# Redesigning a nanobody against a DUF6894 protein

The surface covered by this nanobody lay where strands and a helical stretch of the target met, with loops at its edges. It combined nonpolar side chains with several acidic residues and some arginines. The target was a DUF6894 domain-containing protein from Methylobacteriaceae.

Target sequence: MARYFFDIHDGADLRDEVGREIGDPLALRREALRVMTALMAAEAEDSQDSTLVLTVRNETGDGVMTIRLVCQIDDR

Starting nanobody: QLQLVESGGGLVQAGGSMRLSCAASGTYSFFLVGWHRQAPGKQRELVAKIGLSSPRYDDSVKGRFTISRDNTKNTVYLQMNSLKVEDTAVYYCAARSLWDPDIEYWGQGTQVTVSS

In silico complex, binder last:
């Protein structure tokens, strides 16, 4: 079990000051993807292009994972 | 468990200004916050939203309302300028937190009344 912090970047930084205990690397990846897809789904309600970048930090401040999701809408 | 508390509403004359606050109880970081309003006899509508992209506004409030956040206080603000009688409504904040993003939390609302 270790505590990880999910920072969101979208042109401005949203720093996670709370974090969450996560038991293993597979669980970390699963949780990171779950959070990112839910956040992107909420953003998509506006039907606009968006880019969402997650940086995962450990307790010592080291970045251990980065996830980028891009929603690009091409209307005809 | 998580609660959003709106404040700052009240009575104001047309042309005046008012600032609403939405504060989150607890230790969660909210990433996406929207201000909504519901006038008598009308459907609730989104007024302003701040989160993953630039702030977004309903056309009826562009240039008059500004949404901003203070992450050190876990609080989001709606600055309302040049208020009109048609802005009279109950204003609600709604938010999704980083760690419970599938859940949208709503405040109980704050009344804004704009008199002519």
């Amino acid at each position: 079990m270790a505590r990880y912090f999910f920072d969101i970047h979208d042109g401005a930084d949203l720093r996670d000051e709370v974090g969450r205990e996560i038991g293993d690397p597979l669980a970390l990846r699963r949780e990171a993807l779950r959070v990112m897809t839910a956040l992107m789904a909420a953003e998509a309600e506006d039907s606009q292009d968006s880019t969402l970048v997650l940086t995962v930090r450990n307790e010592t401040g080291d970045g251990v994972m980065t996830i980028r999701l891009v929603c690009q809408i091409d209307d005809r | 468990q998580l609660q959003l508390v709106e404040s700052g509403g009240g009575l104001v004359q047309a042309g005046g200004s008012m600032r609403l606050s939405c504060a989150a109880s607890g230790t969660y970081s909210f990433f996406l916050v929207g201000w909504h309003r519901q006038a008598p006899g009308k459907q609730r509508e989104l007024v302003a939203k701040i989160g993953l992209s630039s702030p977004r506004y309903d056309d009826s409030v562009k240039g008059r309302f500004t949404i901003s956040r203070d992450n050190t206080k876990n609080t989001v603000y709606l600055q309302m300028n040049s208020l009109k009688v048609e802005d009279t409504a109950v204003y609600y904040c709604a938010a999704r937190s980083l760690w419970d993003p599938d859940i949208e939390y709503w405040g109980q609302g704050t009344q804004v009344t704009v008199s002519s």

All structures and changes in binding came from computation, not experiment. Each trial mutated the current lead, the best design up to that point. Residues are numbered sequentially along each chain rather than by an antibody scheme, and belong to the binder unless identified as the target's.

## 1. Trp99Gln

Trp99Gln, in the binding loop CDR3, gave a predicted gain and was carried forward. Tryptophan had spread across target Phe6, Asp16, Gly19, Arg20 and Glu31. Glutamine kept a hydrogen bond to target Asp16 and rested against target Val18, while Phe31 reached target Glu43 and Leu52. The smaller side chain may have let the other loops settle more favorably.

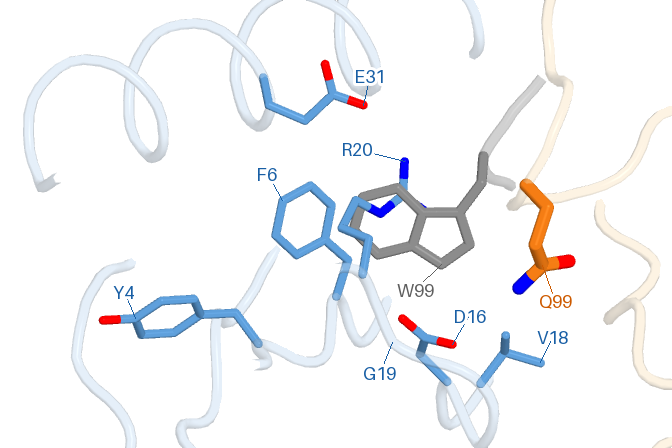
Trp99Gln is shown with the old side chain gray, the new one orange, and target residues including Asp16, Val18 and Arg20 blue. Throughout, dashed lines are the polar contacts of just the one model drawn; only those that persist from model to model count as bonds in the text.

## 2. Pro101Leu

With Pro101Leu in CDR3, the design was predicted to bind more weakly. Proline had fitted against Ala38 and Leu39 on the target's helix, whereas leucine met target Val35, and Phe31 lost its new contacts. The compact proline ring, which probably suited this surface better, was retained.

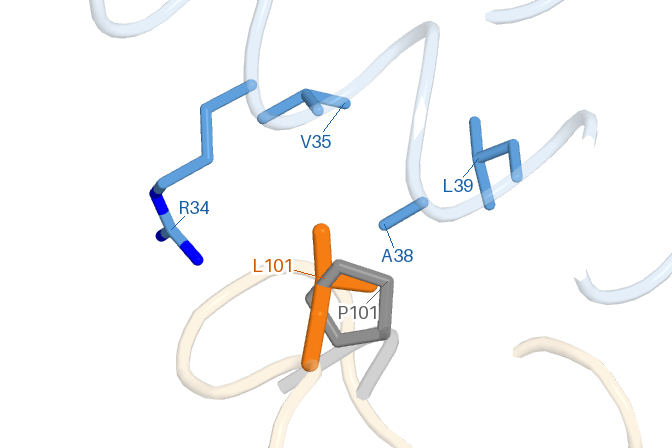
Pro101Leu is shown beside target Val35, Ala38 and Leu39.

## 3. Asp102Ser

The CDR3 mutation Asp102Ser left predicted binding about the same and was not adopted. A salt bridge to target Arg34 disappeared, while Arg56 gained a hydrogen bond to target Gln48. Either the bridge contributed little or changes elsewhere offset its loss.

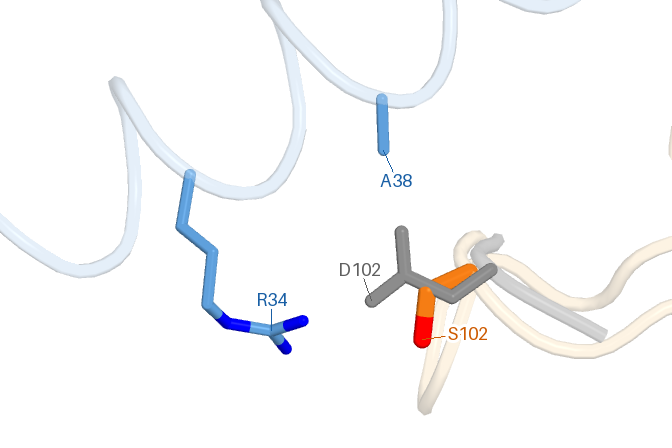
Asp102Ser appears with target Arg34 and Ala38.

## 4. Ser53Asn

The predicted effect of Ser53Asn, in CDR2, was neutral. Serine had only grazed target Asp10 and Glu43. The longer asparagine lay against that aspartate without evident benefit, so serine stayed.

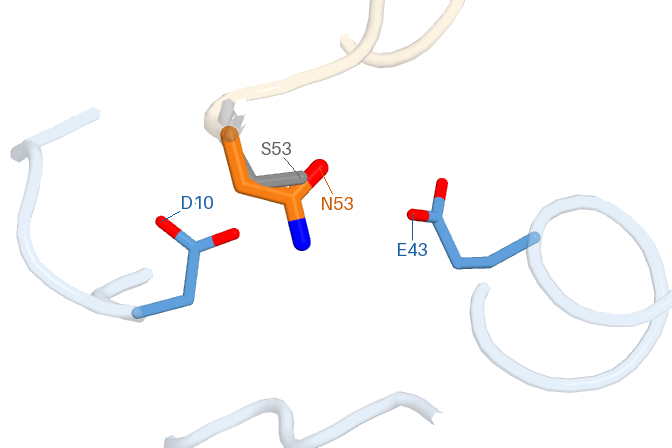
Ser53Asn is drawn near target Asp10 and Glu43.

## 5. Gln99Phe

Gln99Phe made a poorer predicted binder and was discarded. Phenylalanine leaned on target Arg20 but gave up the contact with target Val18 and the hydrogen bond to target Asp16. Tryptophan and glutamine could both donate that bond, which suggested that a donor was useful here.

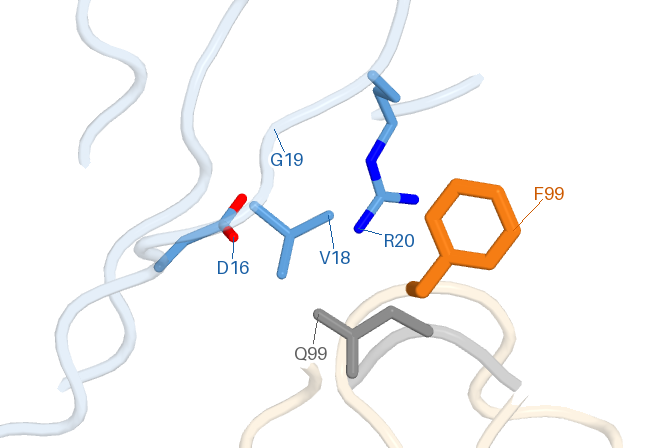
Gln99Phe is shown among target Asp16, Val18 and Arg20.

## 6. Leu32Tyr

In CDR1, Leu32Tyr made little difference to predicted affinity and was set aside. Both side chains rested on target Ala42, and the larger ring and its hydroxyl found no additional partner.

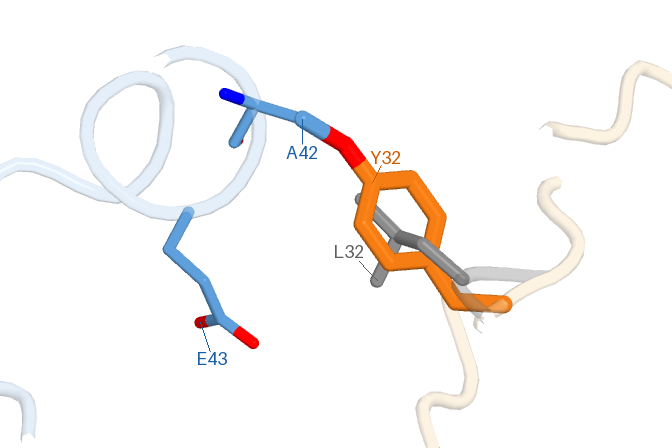
Leu32Tyr appears beside target Ala42 and Glu43.

## 7. Thr27Glu

Thr27Glu was expected to leave affinity essentially unchanged. Either residue merely brushed target Val18, so this CDR1 position seemed too peripheral for a new charge to matter. Threonine remained.

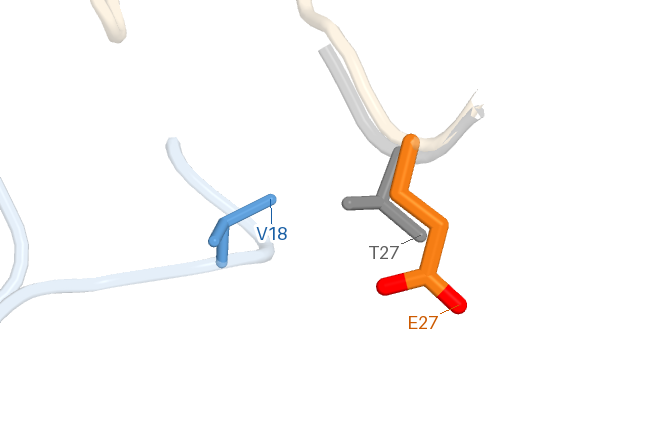
Thr27Glu is drawn with target Val18.

## 8. Phe30Ile, Phe31Leu and Arg96Pro

Together, Phe30Ile, Phe31Leu and Arg96Pro caused a large predicted loss and were rejected. In the current lead, Phe31 of CDR1 lay among target Ile8, Leu14, Leu39, Glu43 and Leu52, Phe30 was marginal, and Arg96 of CDR3 met target Ala42. The mutant could not be placed reliably on the target, leaving no new contacts to interpret. Shrinking Phe31 or constraining CDR3 with proline might have contributed.

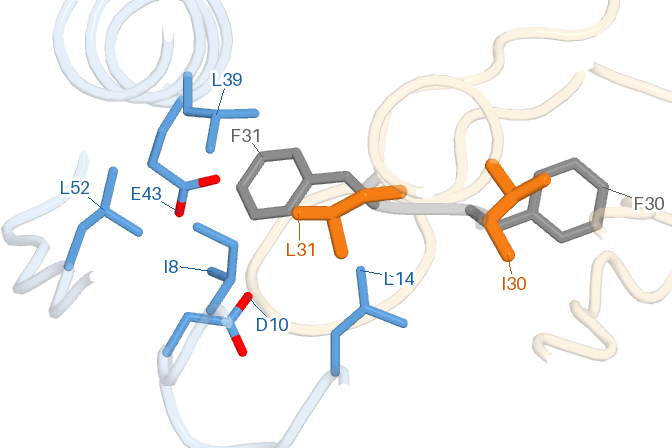
Phe31Leu and Phe30Ile are shown with target residues including Ile8, Leu14 and Leu39.

## 9. Phe31Ile, Leu52His and Pro101Tyr

The predicted effect of combining Phe31Ile, Leu52His and Pro101Tyr was negative. Isoleucine kept only target Leu14 and Leu39 of the ring's partners. In CDR2, histidine met target Glu43 and Leu52, abandoning the stretch from target Ile8 to Leu14. Tyrosine hydrogen-bonded to target Glu31, but the Asp102 salt bridge was lost. Reduced nonpolar packing was a plausible cause, though no mutation could be singled out, and none was kept.

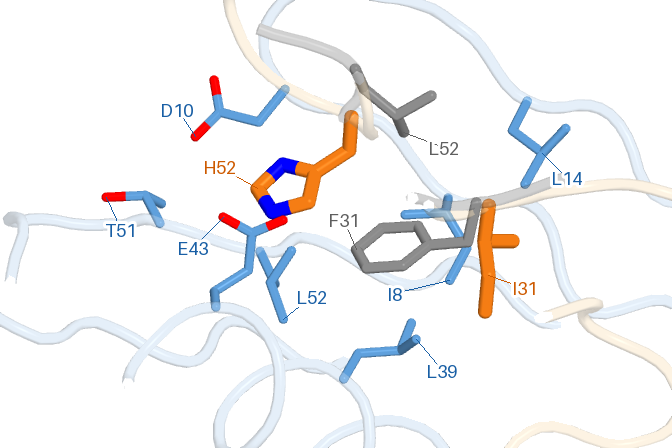
Leu52His and Phe31Ile appear with target residues including Ile8, Leu14, Glu43 and Leu52.

## 10. Arg56Tyr

Arg56Tyr, in CDR2, was predicted to bind about as tightly as the current lead. Tyrosine preserved contact with target Asp46 without arginine's salt bridge, implying that the charge pair was dispensable. Arginine stayed in place.

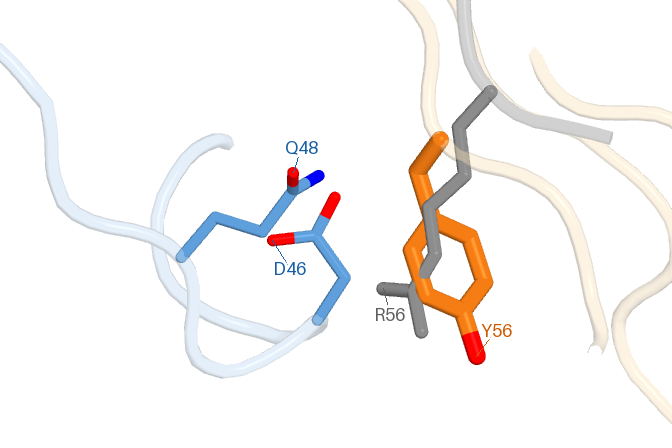
Arg56Tyr is shown near target Asp46 and Gln48.

## 11. Leu52Tyr, Arg56Thr and Arg96Asn

Leu52Tyr with Arg56Thr and Arg96Asn was expected to reduce affinity. Tyrosine touched target Ile8 and Leu52 but lost leucine's contacts with target Asp10, Ala12 and Leu14. The shorter threonine and asparagine drew back from target Asp46 and Ala42, respectively. These losses could not be weighed separately, and the set was dropped.

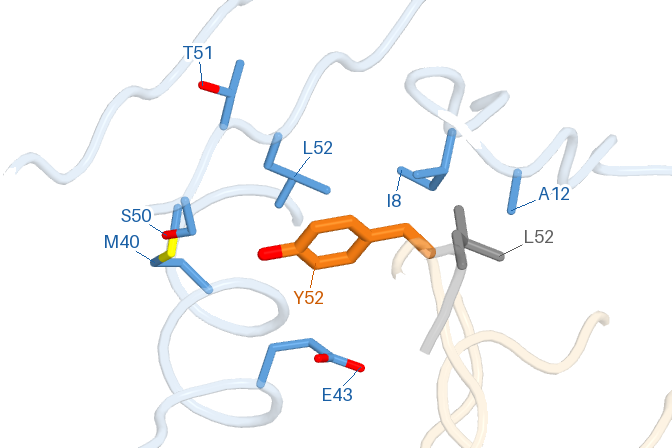
Leu52Tyr is drawn with target residues including Ile8, Ala12 and Leu52.

## 12. Phe30Ile, Leu32Ile and Gly51Ala

The design carrying Phe30Ile, Leu32Ile and Gly51Ala was predicted to bind more tightly and became the current lead. Direct contacts hardly changed: Ile30 skimmed target Leu14, Ile32 rested on target Ala42, and Ala51 grazed target Asp10 and Glu43.

Nearby in CDR2, however, Lys49 gained a salt bridge to target Glu45, Leu52 reached target Asp13, and Ser53 hydrogen-bonded to the backbone of target Asp10. Branched isoleucine and the replacement of glycine can both restrict a backbone, so the mutations may have jointly repositioned the loops.

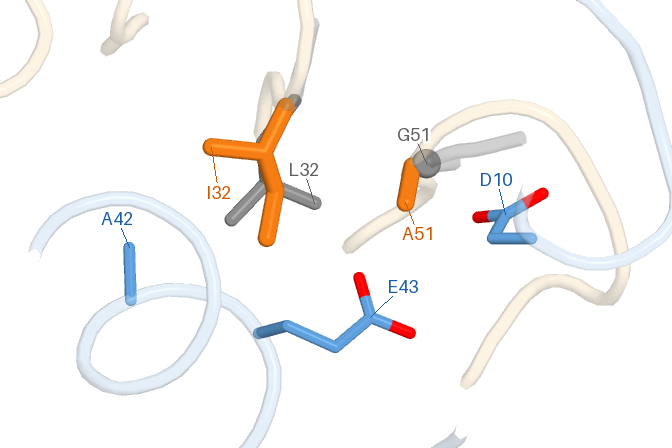
Leu32Ile and Gly51Ala are shown with target Asp10, Ala42 and Glu43.

## 13. Lys49Arg, Leu52Tyr and Arg56Ala

A predicted loss followed from Lys49Arg, Leu52Tyr and Arg56Ala, and they were discarded. Lysine had paired with target Glu45 and Asp46, whereas arginine kept only the glutamate. Alanine removed a salt bridge to target Glu43, and tyrosine turned from target Ala12, Asp13 and Leu14 toward the helix. An aromatic residue at binder position 52 had again accompanied a loss, but always alongside other mutations.

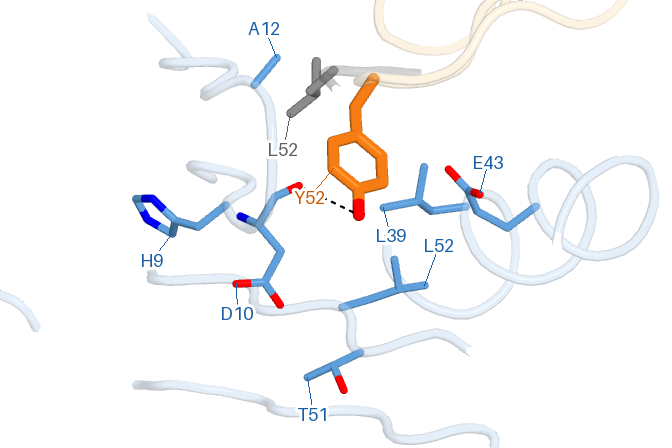
Leu52Tyr appears among target residues including Asp10, Ala12, Leu39 and Glu43.

## 14. Ser97Tyr

Ser97Tyr, in CDR3, yielded a poorer predicted binder. Serine had lightly touched target Leu39, while tyrosine found no stable partner. The nanobody shifted on the target, and Phe31 lost target Leu14 and Leu52. The added bulk apparently disturbed the fit, so serine was retained.

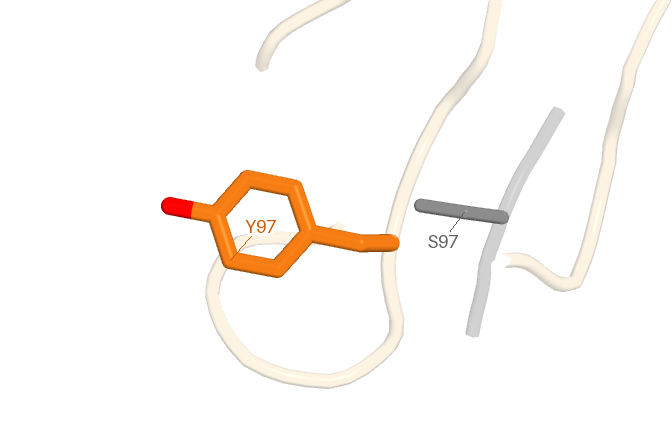
Ser97Tyr is shown with no target residue close enough to draw.

## 15. Ser53Ile

Ser53Ile was expected to reduce affinity and was rejected. Serine by now formed hydrogen bonds with target Asp10, which isoleucine exchanged for packing against target Gly11 and Ala12. Since asparagine had been tolerated in an earlier lead, this position appeared to prefer a polar side chain.

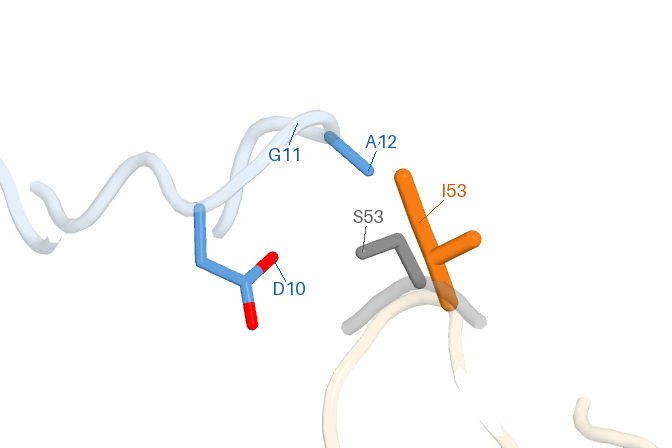
Ser53Ile is drawn beside target Asp10, Gly11 and Ala12.

## 16. Arg96Ile

The predicted effect of Arg96Ile was positive, and it joined the current lead. Arginine had only brushed target Ala42 at this stage, and isoleucine made similarly faint contact with target Leu39 and Ala42. Lys49 even lost a hydrogen bond to that alanine's backbone. The contacts did not explain the gain, although a nonpolar residue may have suited these neighbors better.

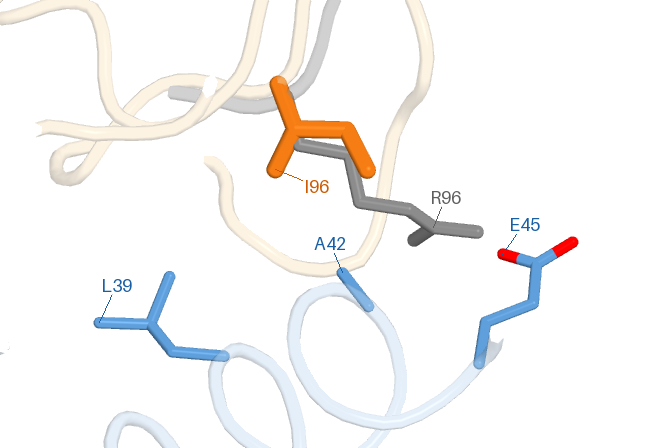
Arg96Ile is shown near target Leu39, Ala42 and Glu45.

## 17. Phe31Leu

With Phe31Leu alone, the nanobody was predicted to bind more weakly. Phenylalanine had stretched from the target's helix to target Ile8, Leu14 and Leu52, whereas leucine met only Val35 and Leu39 on that helix. Lys49 also lost its salt bridge to target Asp46. The ring seemed necessary to span the nonpolar patch, and it stayed.

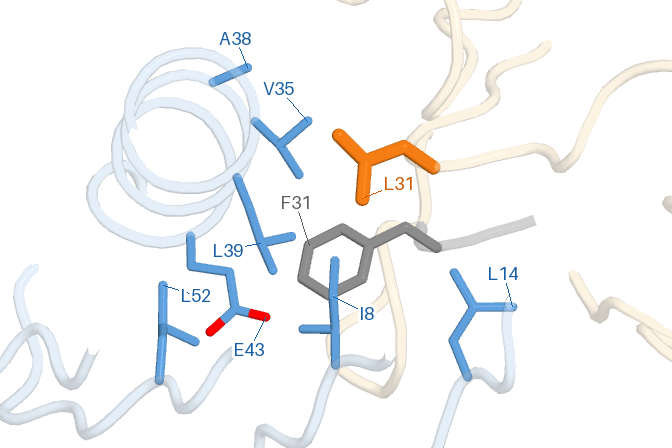
Phe31Leu appears among target residues including Ile8, Leu14, Val35 and Leu39.

## 18. Arg56Lys

Arg56Lys brought no appreciable change in predicted binding and was not adopted. Arginine had lain against target Asp46 and hydrogen-bonded to its backbone, while lysine scarcely reached target Asp46 and Ser47. As with tyrosine, the exact contact seemed to matter little.

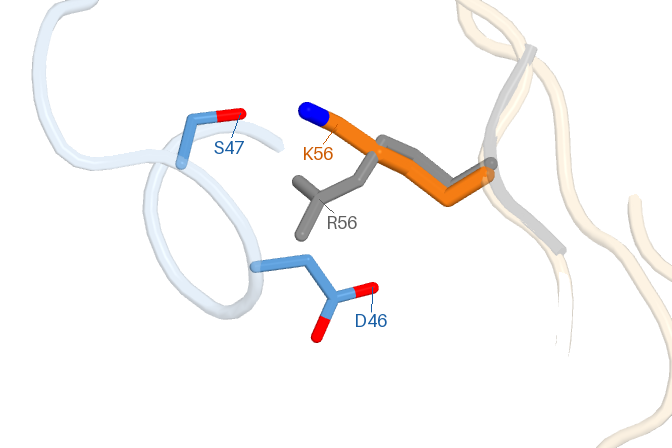
Arg56Lys is drawn with target Asp46 and Ser47.

## The final design and what the target favored

The best design came from trial 16 and carried Phe30Ile, Leu32Ile, Gly51Ala, Arg96Ile and Trp99Gln. It was a far better predicted binder than the starting nanobody, although its interface was modelled with only moderate confidence.

Final nanobody: QLQLVESGGGLVQAGGSMRLSCAASGTYSIFIVGWHRQAPGKQRELVAKIALSSPRYDDSVKGRFTISRDNTKNTVYLQMNSLKVEDTAVYYCAAISLQDPDIEYWGQGTQVTVSS

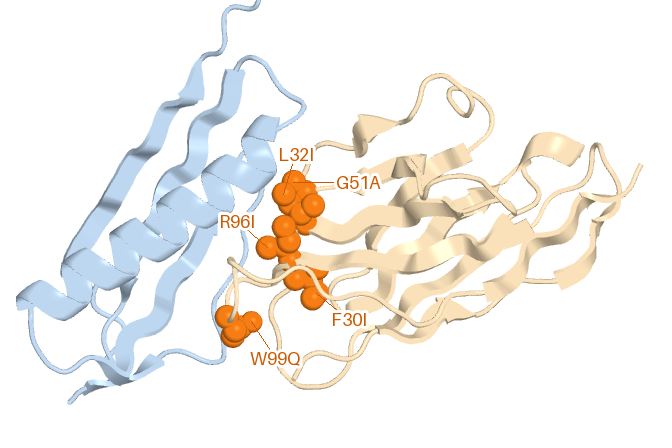
The final complex is shown with the target pale blue, the binder pale orange and side chains that differ from the start as orange spheres.

The predictions favored nonpolar coverage of the target's strands and helix. Phe31 spanned the patch around target Ile8, Leu14 and Leu39, supported by binder Leu52 and the untested Leu98, while Ile32 and Pro101 lay along the helix. Polar partners suited the acidic edges, with Ser53 at target Asp10 and Lys49 at target Glu45 and Asp46, though that lysine was never changed alone. Isoleucine was preferred to arginine at position 96, and glutamine to either aromatic at 99, even though its hydrogen bond was absent from the final model. Positions 27, 56 and 102 tolerated the single mutations tried.

The predictions argued against shrinking Phe31, putting a hydrophobic residue at 53, or adding bulk at 97 or 101. Less certainly, because those trials combined mutations, they also disfavored an aromatic ring in place of binder Leu52.